# Reshaping a minibinder against a tail fiber protein

The target was a tail fiber protein.

Target sequence: MTIFIIDGTNPIMDAVGDQPTERSITLQNKGLSDITEPFTQVLVQAGQKVTFTLIGDEAHKQLLDNLDQINGLKGNVLQIVPTEAEEPTVPASGL

Starting binder: SPKELAELIIKFIKIAQRDNPGAKDRLEKIKERVKKEGKVTIEIVEEVEELGTGNDKAIAELYKEKLQQ

Modelled complex:
Amino acid sequence: MTIFIIDGTNPIMDAVGDQPTERSITLQNKGLSDITEPFTQVLVQAGQKVTFTLIGDEAHKQLLDNLDQINGLKGNVLQIVPTEAEEPTVPASGL
Amino acid sequence: SPKELAELIIKFIKIAQRDNPGAKDRLEKIKERVKKEGKVTIEIVEEVEELGTGNDKAIAELYKEKLQQ
Repeated sequence: MTIFIIDGTNPIMDAVGDQPTERSITLQNKGLSDITEPFTQVLVQAGQKVTFTLIGDEAHKQLLDNLDQINGLKGNVLQIVPTEAEEPTVPASGL
Repeated sequence: SPKELAELIIKFIKIAQRDNPGAKDRLEKIKERVKKEGKVTIEIVEEVEELGTGNDKAIAELYKEKLQQ
């Protein structure tokens, strides 16, 4: 009898929290110096925005934690801003 | 300010504890030392850097740059 190593309950562990969550993240650098985010290695030039895709809730939390660290050290200059889903790309909202 | 930097590195130490659970107790002692002293030194940053992962080491470099200003 060699069953028990693979436990029969394992298939359910991914039903909710471990699904890969895909996020479009837009970072805006309102500072005067270029900033590279050390987890993603995304370079955001001074005054610019960069949009990229981030997969997983843990990666998102790590990004948020790193942004807090960068902003605490460099003066609150690197922000997540709305991407196309929330940004008023809908013509009527800006008019 | 030295106090704001100390509060910030306490958060960084929590990140490092999540990233390296095997060093949780050592990082906790460093965190308590920061709370007691109310300041951040290069030595403290280097201790956290040694116990962290690659991502944490990159953040540690930012602290070192800040402290050298």

All structures and changes in binding described here were predicted by computation, and none was measured.

## 1. I15M

The binder's Ile15, in helix 1, rested against the target's Asp65 and Gln69. With methionine there, the mutant was expected to be a stronger binder and became the current lead. Met15 touched the same residues, so the contacts did not explain the gain, though a flexible, unbranched chain may have fitted more easily.

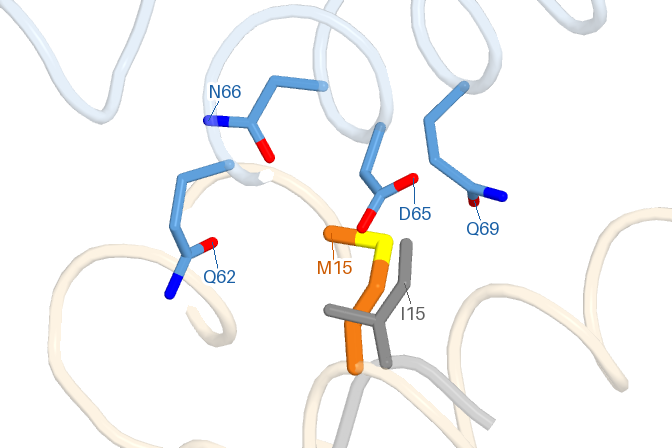
I15M, with the old side chain gray, the new one orange, and target residues Gln62, Asp65, Asn66 and Gln69 blue. Each close-up shows one of several predicted models, with close polar atoms joined by dashes; only those that persist from model to model count as bonds in the text.

## 2. L8T/F12T

Threonine replaced two helix 1 residues. Leu8 had lain against target Gln69, Gly72 and Leu73, with a backbone hydrogen bond to Gln69, which Phe12 also touched. A much weaker binder was predicted, and it could not be placed reliably. Threonine is small and a poor helix former, so packing or helix stability may have suffered.

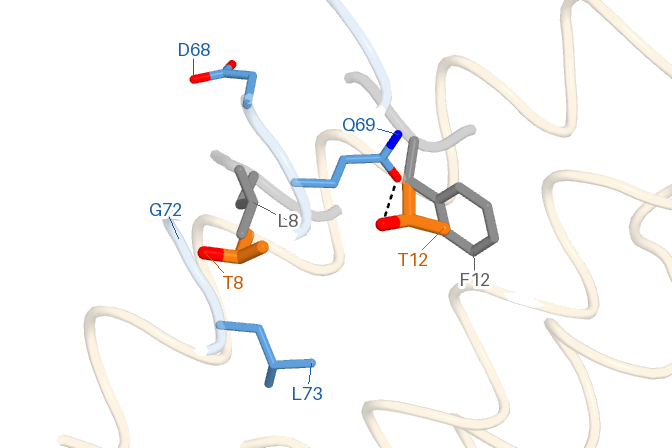
L8T/F12T beside target Gln69, Gly72 and Leu73.

## 3. L8E

Glutamate took the place of the binder's Leu8, which covered target Gln69, Gly72 and Leu73. This mutant was expected to be a far weaker binder. No dependable arrangement emerged, perhaps because a charge was costly to bury against this largely nonpolar patch.

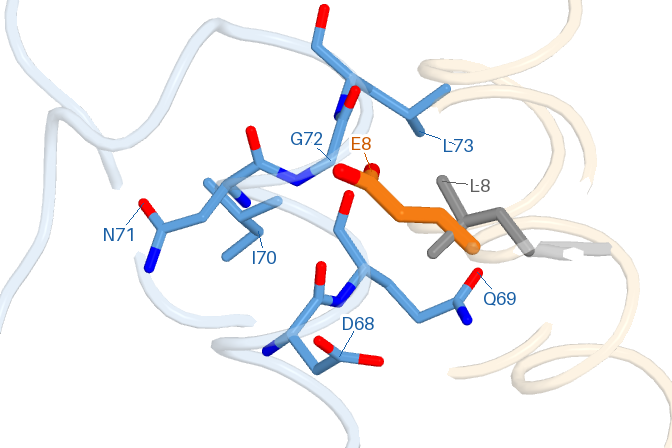
L8E overlaid on the lead's pose, near target Asp68, Gln69, Gly72 and Leu73.

## 4. L8S/K66L

The binder's Leu8 and Lys66, in helices 1 and 4, both leaned on target Leu73. Changing them to serine and leucine was predicted to give a much weaker binder. Ser8 kept only the backbone hydrogen bond to Gln69, and Leu66 hardly reached Leu73. Lost packing was a plausible cause, with neither substitution isolated.

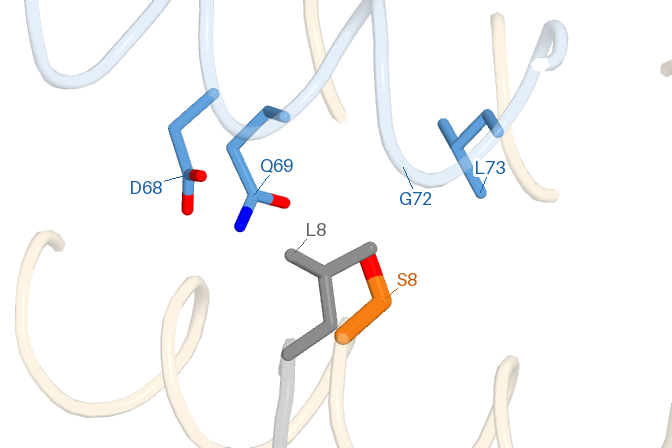
L8S beside target Gln69, Gly72 and Leu73.

## 5. F12N/R18Y

In the current lead's helix 1, Phe12 touched target Gln69, while Arg18 formed a salt bridge with Asp65 and a hydrogen bond with Gln62. Carrying asparagine and tyrosine instead, the mutant was expected to be a far weaker binder. Its placement was uncertain, but losing the ring at 12, the charge at 18 or both could have been responsible.

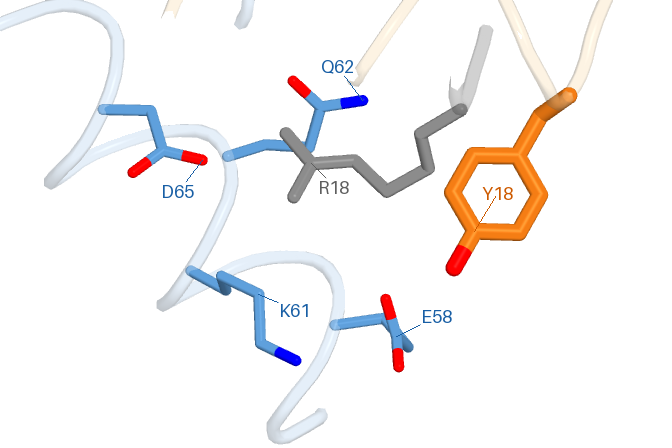
R18Y overlaid on the lead's pose, near target Lys61, Gln62 and Asp65.

## 6. Y63I

Isoleucine replaced the binder's Tyr63, in helix 4, which hydrogen-bonded to target Gln69 and lay against it and Leu73. The prediction was a much weaker binder, with no trustworthy binding geometry. A short, branched hydrocarbon cannot make that hydrogen bond and probably lacked the ring's reach.

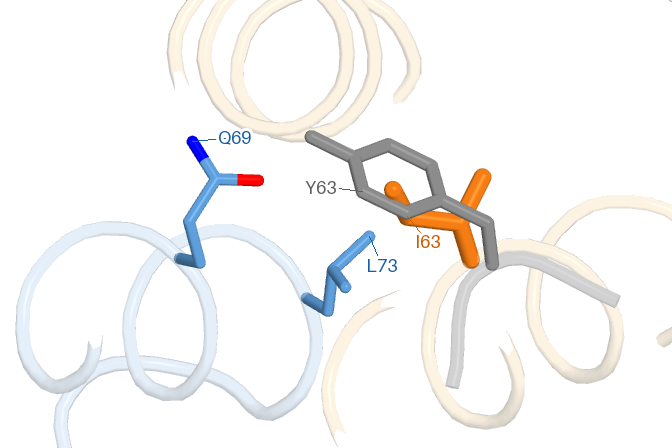
Y63I overlaid on the lead's pose, near target Gln69 and Leu73.

## 7. D19N/Y63W

The binder's Asp19, in helix 1, only grazed target Gln62, while Tyr63 engaged Gln69 and Leu73. They became asparagine and tryptophan. The mutant was expected to be a stronger binder, and both substitutions joined I15M in the current lead.

Asn19 hydrogen-bonded to Gln62, and Trp63 preserved the bond to Gln69 and the packing on Leu73. Elsewhere, binder Arg18 gained contact with target Lys61 but lost its bond to Gln62, and binder Ile59 met Asn66. The binder's Met15 and Leu62 lost their packing on Gln69 and Leu73, respectively. A neutral amide may have suited Gln62, and tryptophan offered a broad ring with a hydrogen-bond donor, but the credit could not be divided.

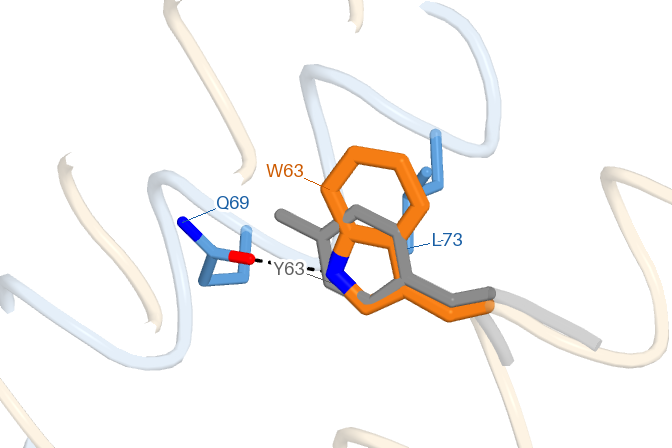
Y63W beside target Gln69 and Leu73.

## 8. K11F/R18S

Phenylalanine and serine replaced Lys11 and Arg18 in helix 1, the salt-bridge partners of target Asp68 and Asp65. The result was predicted to be a far weaker binder. Phe11 merely brushed Gln69, and Ser18 made no lasting contact. The acidic side of the target helix had lost its countercharges, which probably mattered.

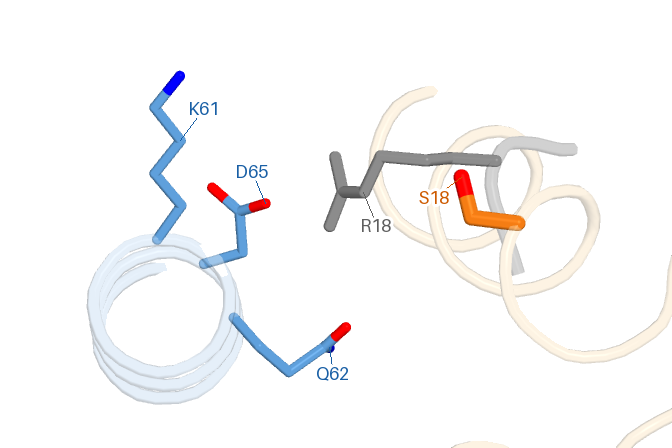
R18S beside target Lys61, Gln62 and Asp65.

## 9. L8A

The binder's Leu8, seated on target Gln69, Gly72 and Leu73, was trimmed to alanine. A much weaker binder was expected. The backbone hydrogen bond to Gln69 survived, but the packing vanished. Because alanine favors helices, this suggested that the leucine side chain itself contributed in the current lead.

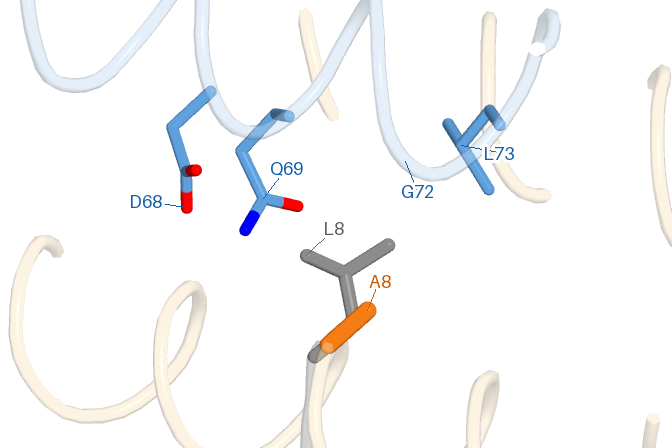
L8A beside target Gln69, Gly72 and Leu73.

## 10. K11S/N55Q

Serine replaced binder Lys11, the partner of target Asp68, and glutamine replaced Asn55 in helix 4, which touched Gln62 and hydrogen-bonded to Asn66. Predicted binding was about the same, and the current lead stayed.

Ser11 lost the salt bridge, while the longer Gln55 kept the Asn66 bond and reached the target's loop residues Pro38 and Phe39. Binder Met15 and Ile59 gained packing, and Asn19 lost its bond to Gln62. Either the Lys11 bridge was dispensable or the new contacts offset its loss.

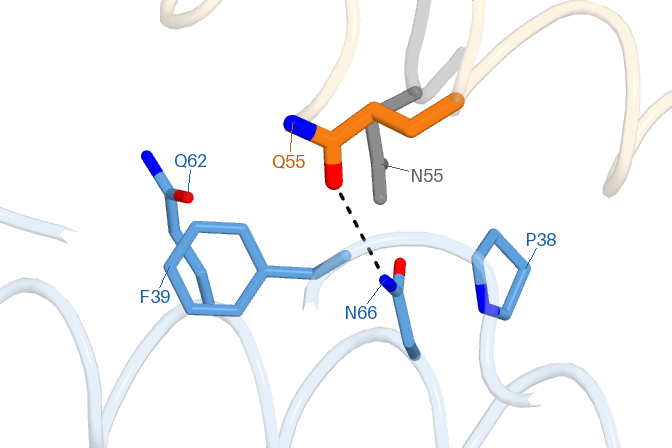
N55Q beside target Pro38, Phe39, Gln62 and Asn66.

## 11. A58L

The binder's Ala58, in helix 4 against target Pro38, was enlarged to leucine. The mutant was expected to be a comparable binder and was not kept. Leu58 still touched Pro38, now joined by binder Ile59, suggesting that this spot had room for bulk but little use for it.

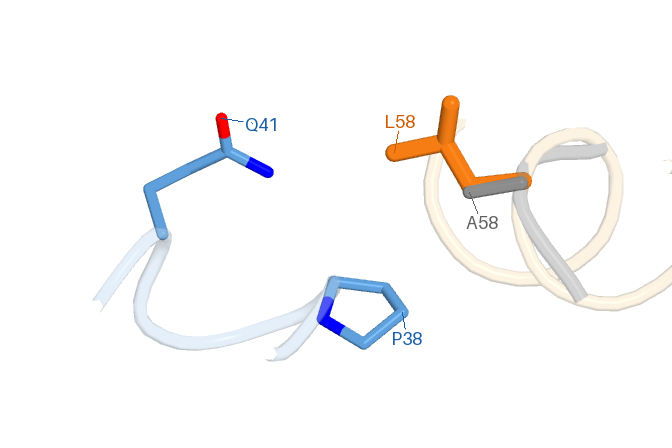
A58L beside target Pro38 and Gln41.

## 12. R18Y/W63I

Tyrosine replaced binder Arg18, which paired with target Asp65 and lay close to the like-charged Lys61. Isoleucine replaced Trp63, which engaged Gln69 and Leu73. Modelling indicated a far weaker binder with no reliable placement. Both substitutions had appeared in earlier setbacks, and the loss of the ring at 63 may have sufficed, as in mutant 6.

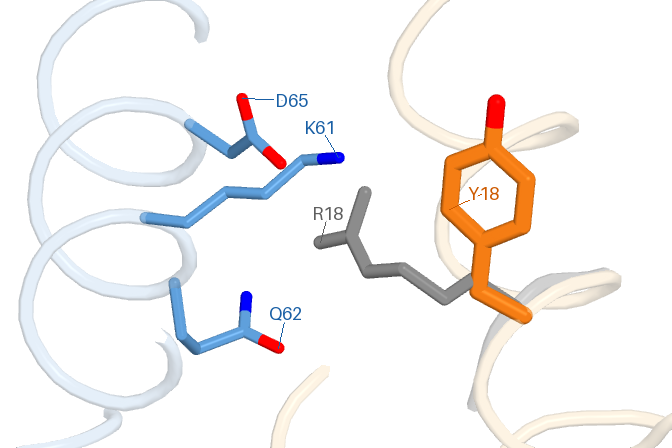
R18Y overlaid on the lead's pose, near target Lys61, Gln62 and Asp65.

## 13. K3R

The binder's Lys3, in helix 1, had no persistent contact with the target and became arginine. Expected binding was essentially unchanged, so the current lead stood. Arg3 kept the charge and likewise found no partner.

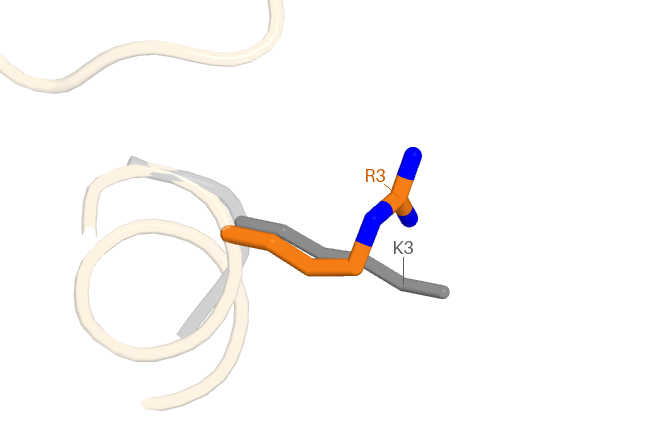
K3R, with no target residue near enough to draw.

## 14. L8N/N55G

Asparagine replaced binder Leu8, which covered target Gln69, Gly72 and Leu73, and glycine replaced Asn55, which contacted Gln62 and Asn66. The mutant was expected to be about as strong a binder as the current lead and was not adopted.

Asn8 retained only the backbone bond to Gln69, and Gly55 skimmed Pro38. Meanwhile, binder Met15 and Arg18 gained contacts with target Gln62, and Ile59 with Pro38. These may have compensated, but the contacts did not clearly explain why losing Leu8 was tolerated here.

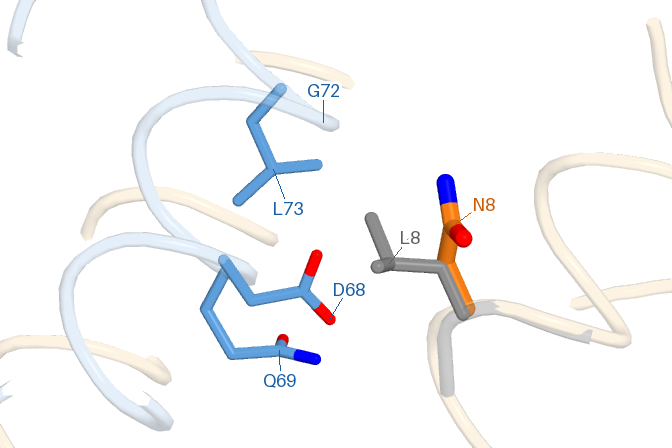
L8N beside target Gln69, Gly72 and Leu73.

## 15. K39A

Alanine replaced Lys39, in a binder loop with no stable hold on the target. Neither a stronger nor a weaker binder was predicted, and the substitution was dropped. Ala39 also stayed out of the interface, the likely reason.

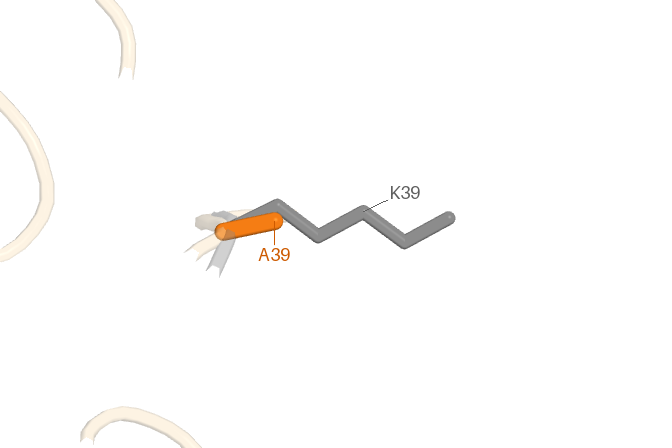
K39A, with no target residue close enough to show.

## 16. N19I/N55Q

The binder's Asn19 and Asn55, hydrogen-bonded to target Gln62 and Asn66 respectively, became isoleucine and glutamine. This mutant was expected to be a weaker binder. Ile19 scarcely met Gln62, while Gln55 kept the Asn66 bond and touched Pro38, Phe39 and Gln62. Binder Met15 regained Gln69, and Ile59 lost Asn66. A nonpolar residue at 19 may have suited Gln62 poorly, though the lost hydrogen bond was not a full explanation, since mutant 10 also lacked it.

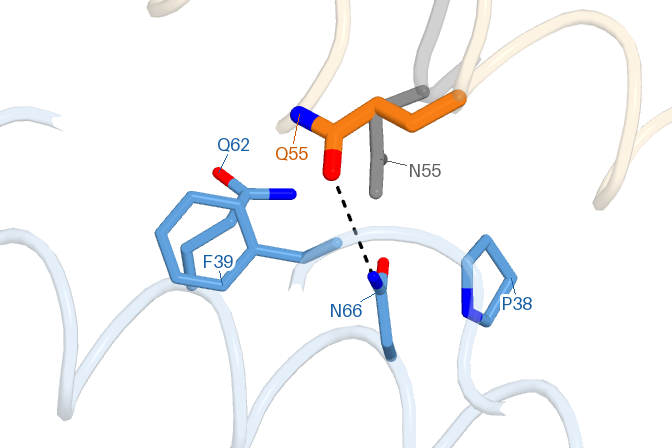
N55Q beside target Pro38, Phe39, Gln62 and Asn66.

## What this target wants from a binder

The best design was mutant 7, carrying I15M/D19N/Y63W. It was expected to be a much stronger binder than the starting design, and its interface was modelled with confidence.

Final binder: SPKELAELIIKFIKMAQRNNPGAKDRLEKIKERVKKEGKVTIEIVEEVEELGTGNDKAIAELWKEKLQQ

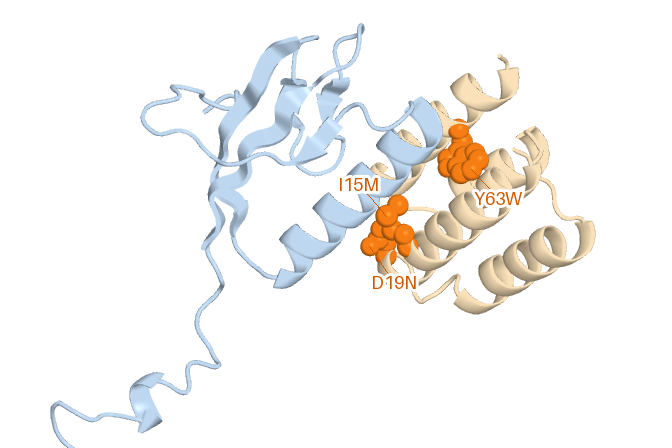
The final complex, with the target pale blue, the binder pale orange and the side chains changed by I15M/D19N/Y63W as orange spheres.

The predictions favor binder helices 1 and 4 lying against the target's helical stretch from Lys61 to Leu73. Around target Gln69 and Leu73, they favor leucine at binder position 8 and an aromatic hydrogen-bond donor at 63. Near target Gln62 and Asp65, they favor methionine at 15, arginine at 18 and asparagine at 19, although 18 and 19 were never changed alone. The same caution applies to keeping the binder's Phe12 and Lys66.

Binder positions 3, 39 and 58 tolerated the substitutions tried, as did 11 and 55 in some combinations. The predictions argue against isoleucine at 63, against removing the positive charges at 11 and 18 together, and against a small or acidic residue at 8, where only asparagine, paired with N55G, replaced leucine without a predicted cost.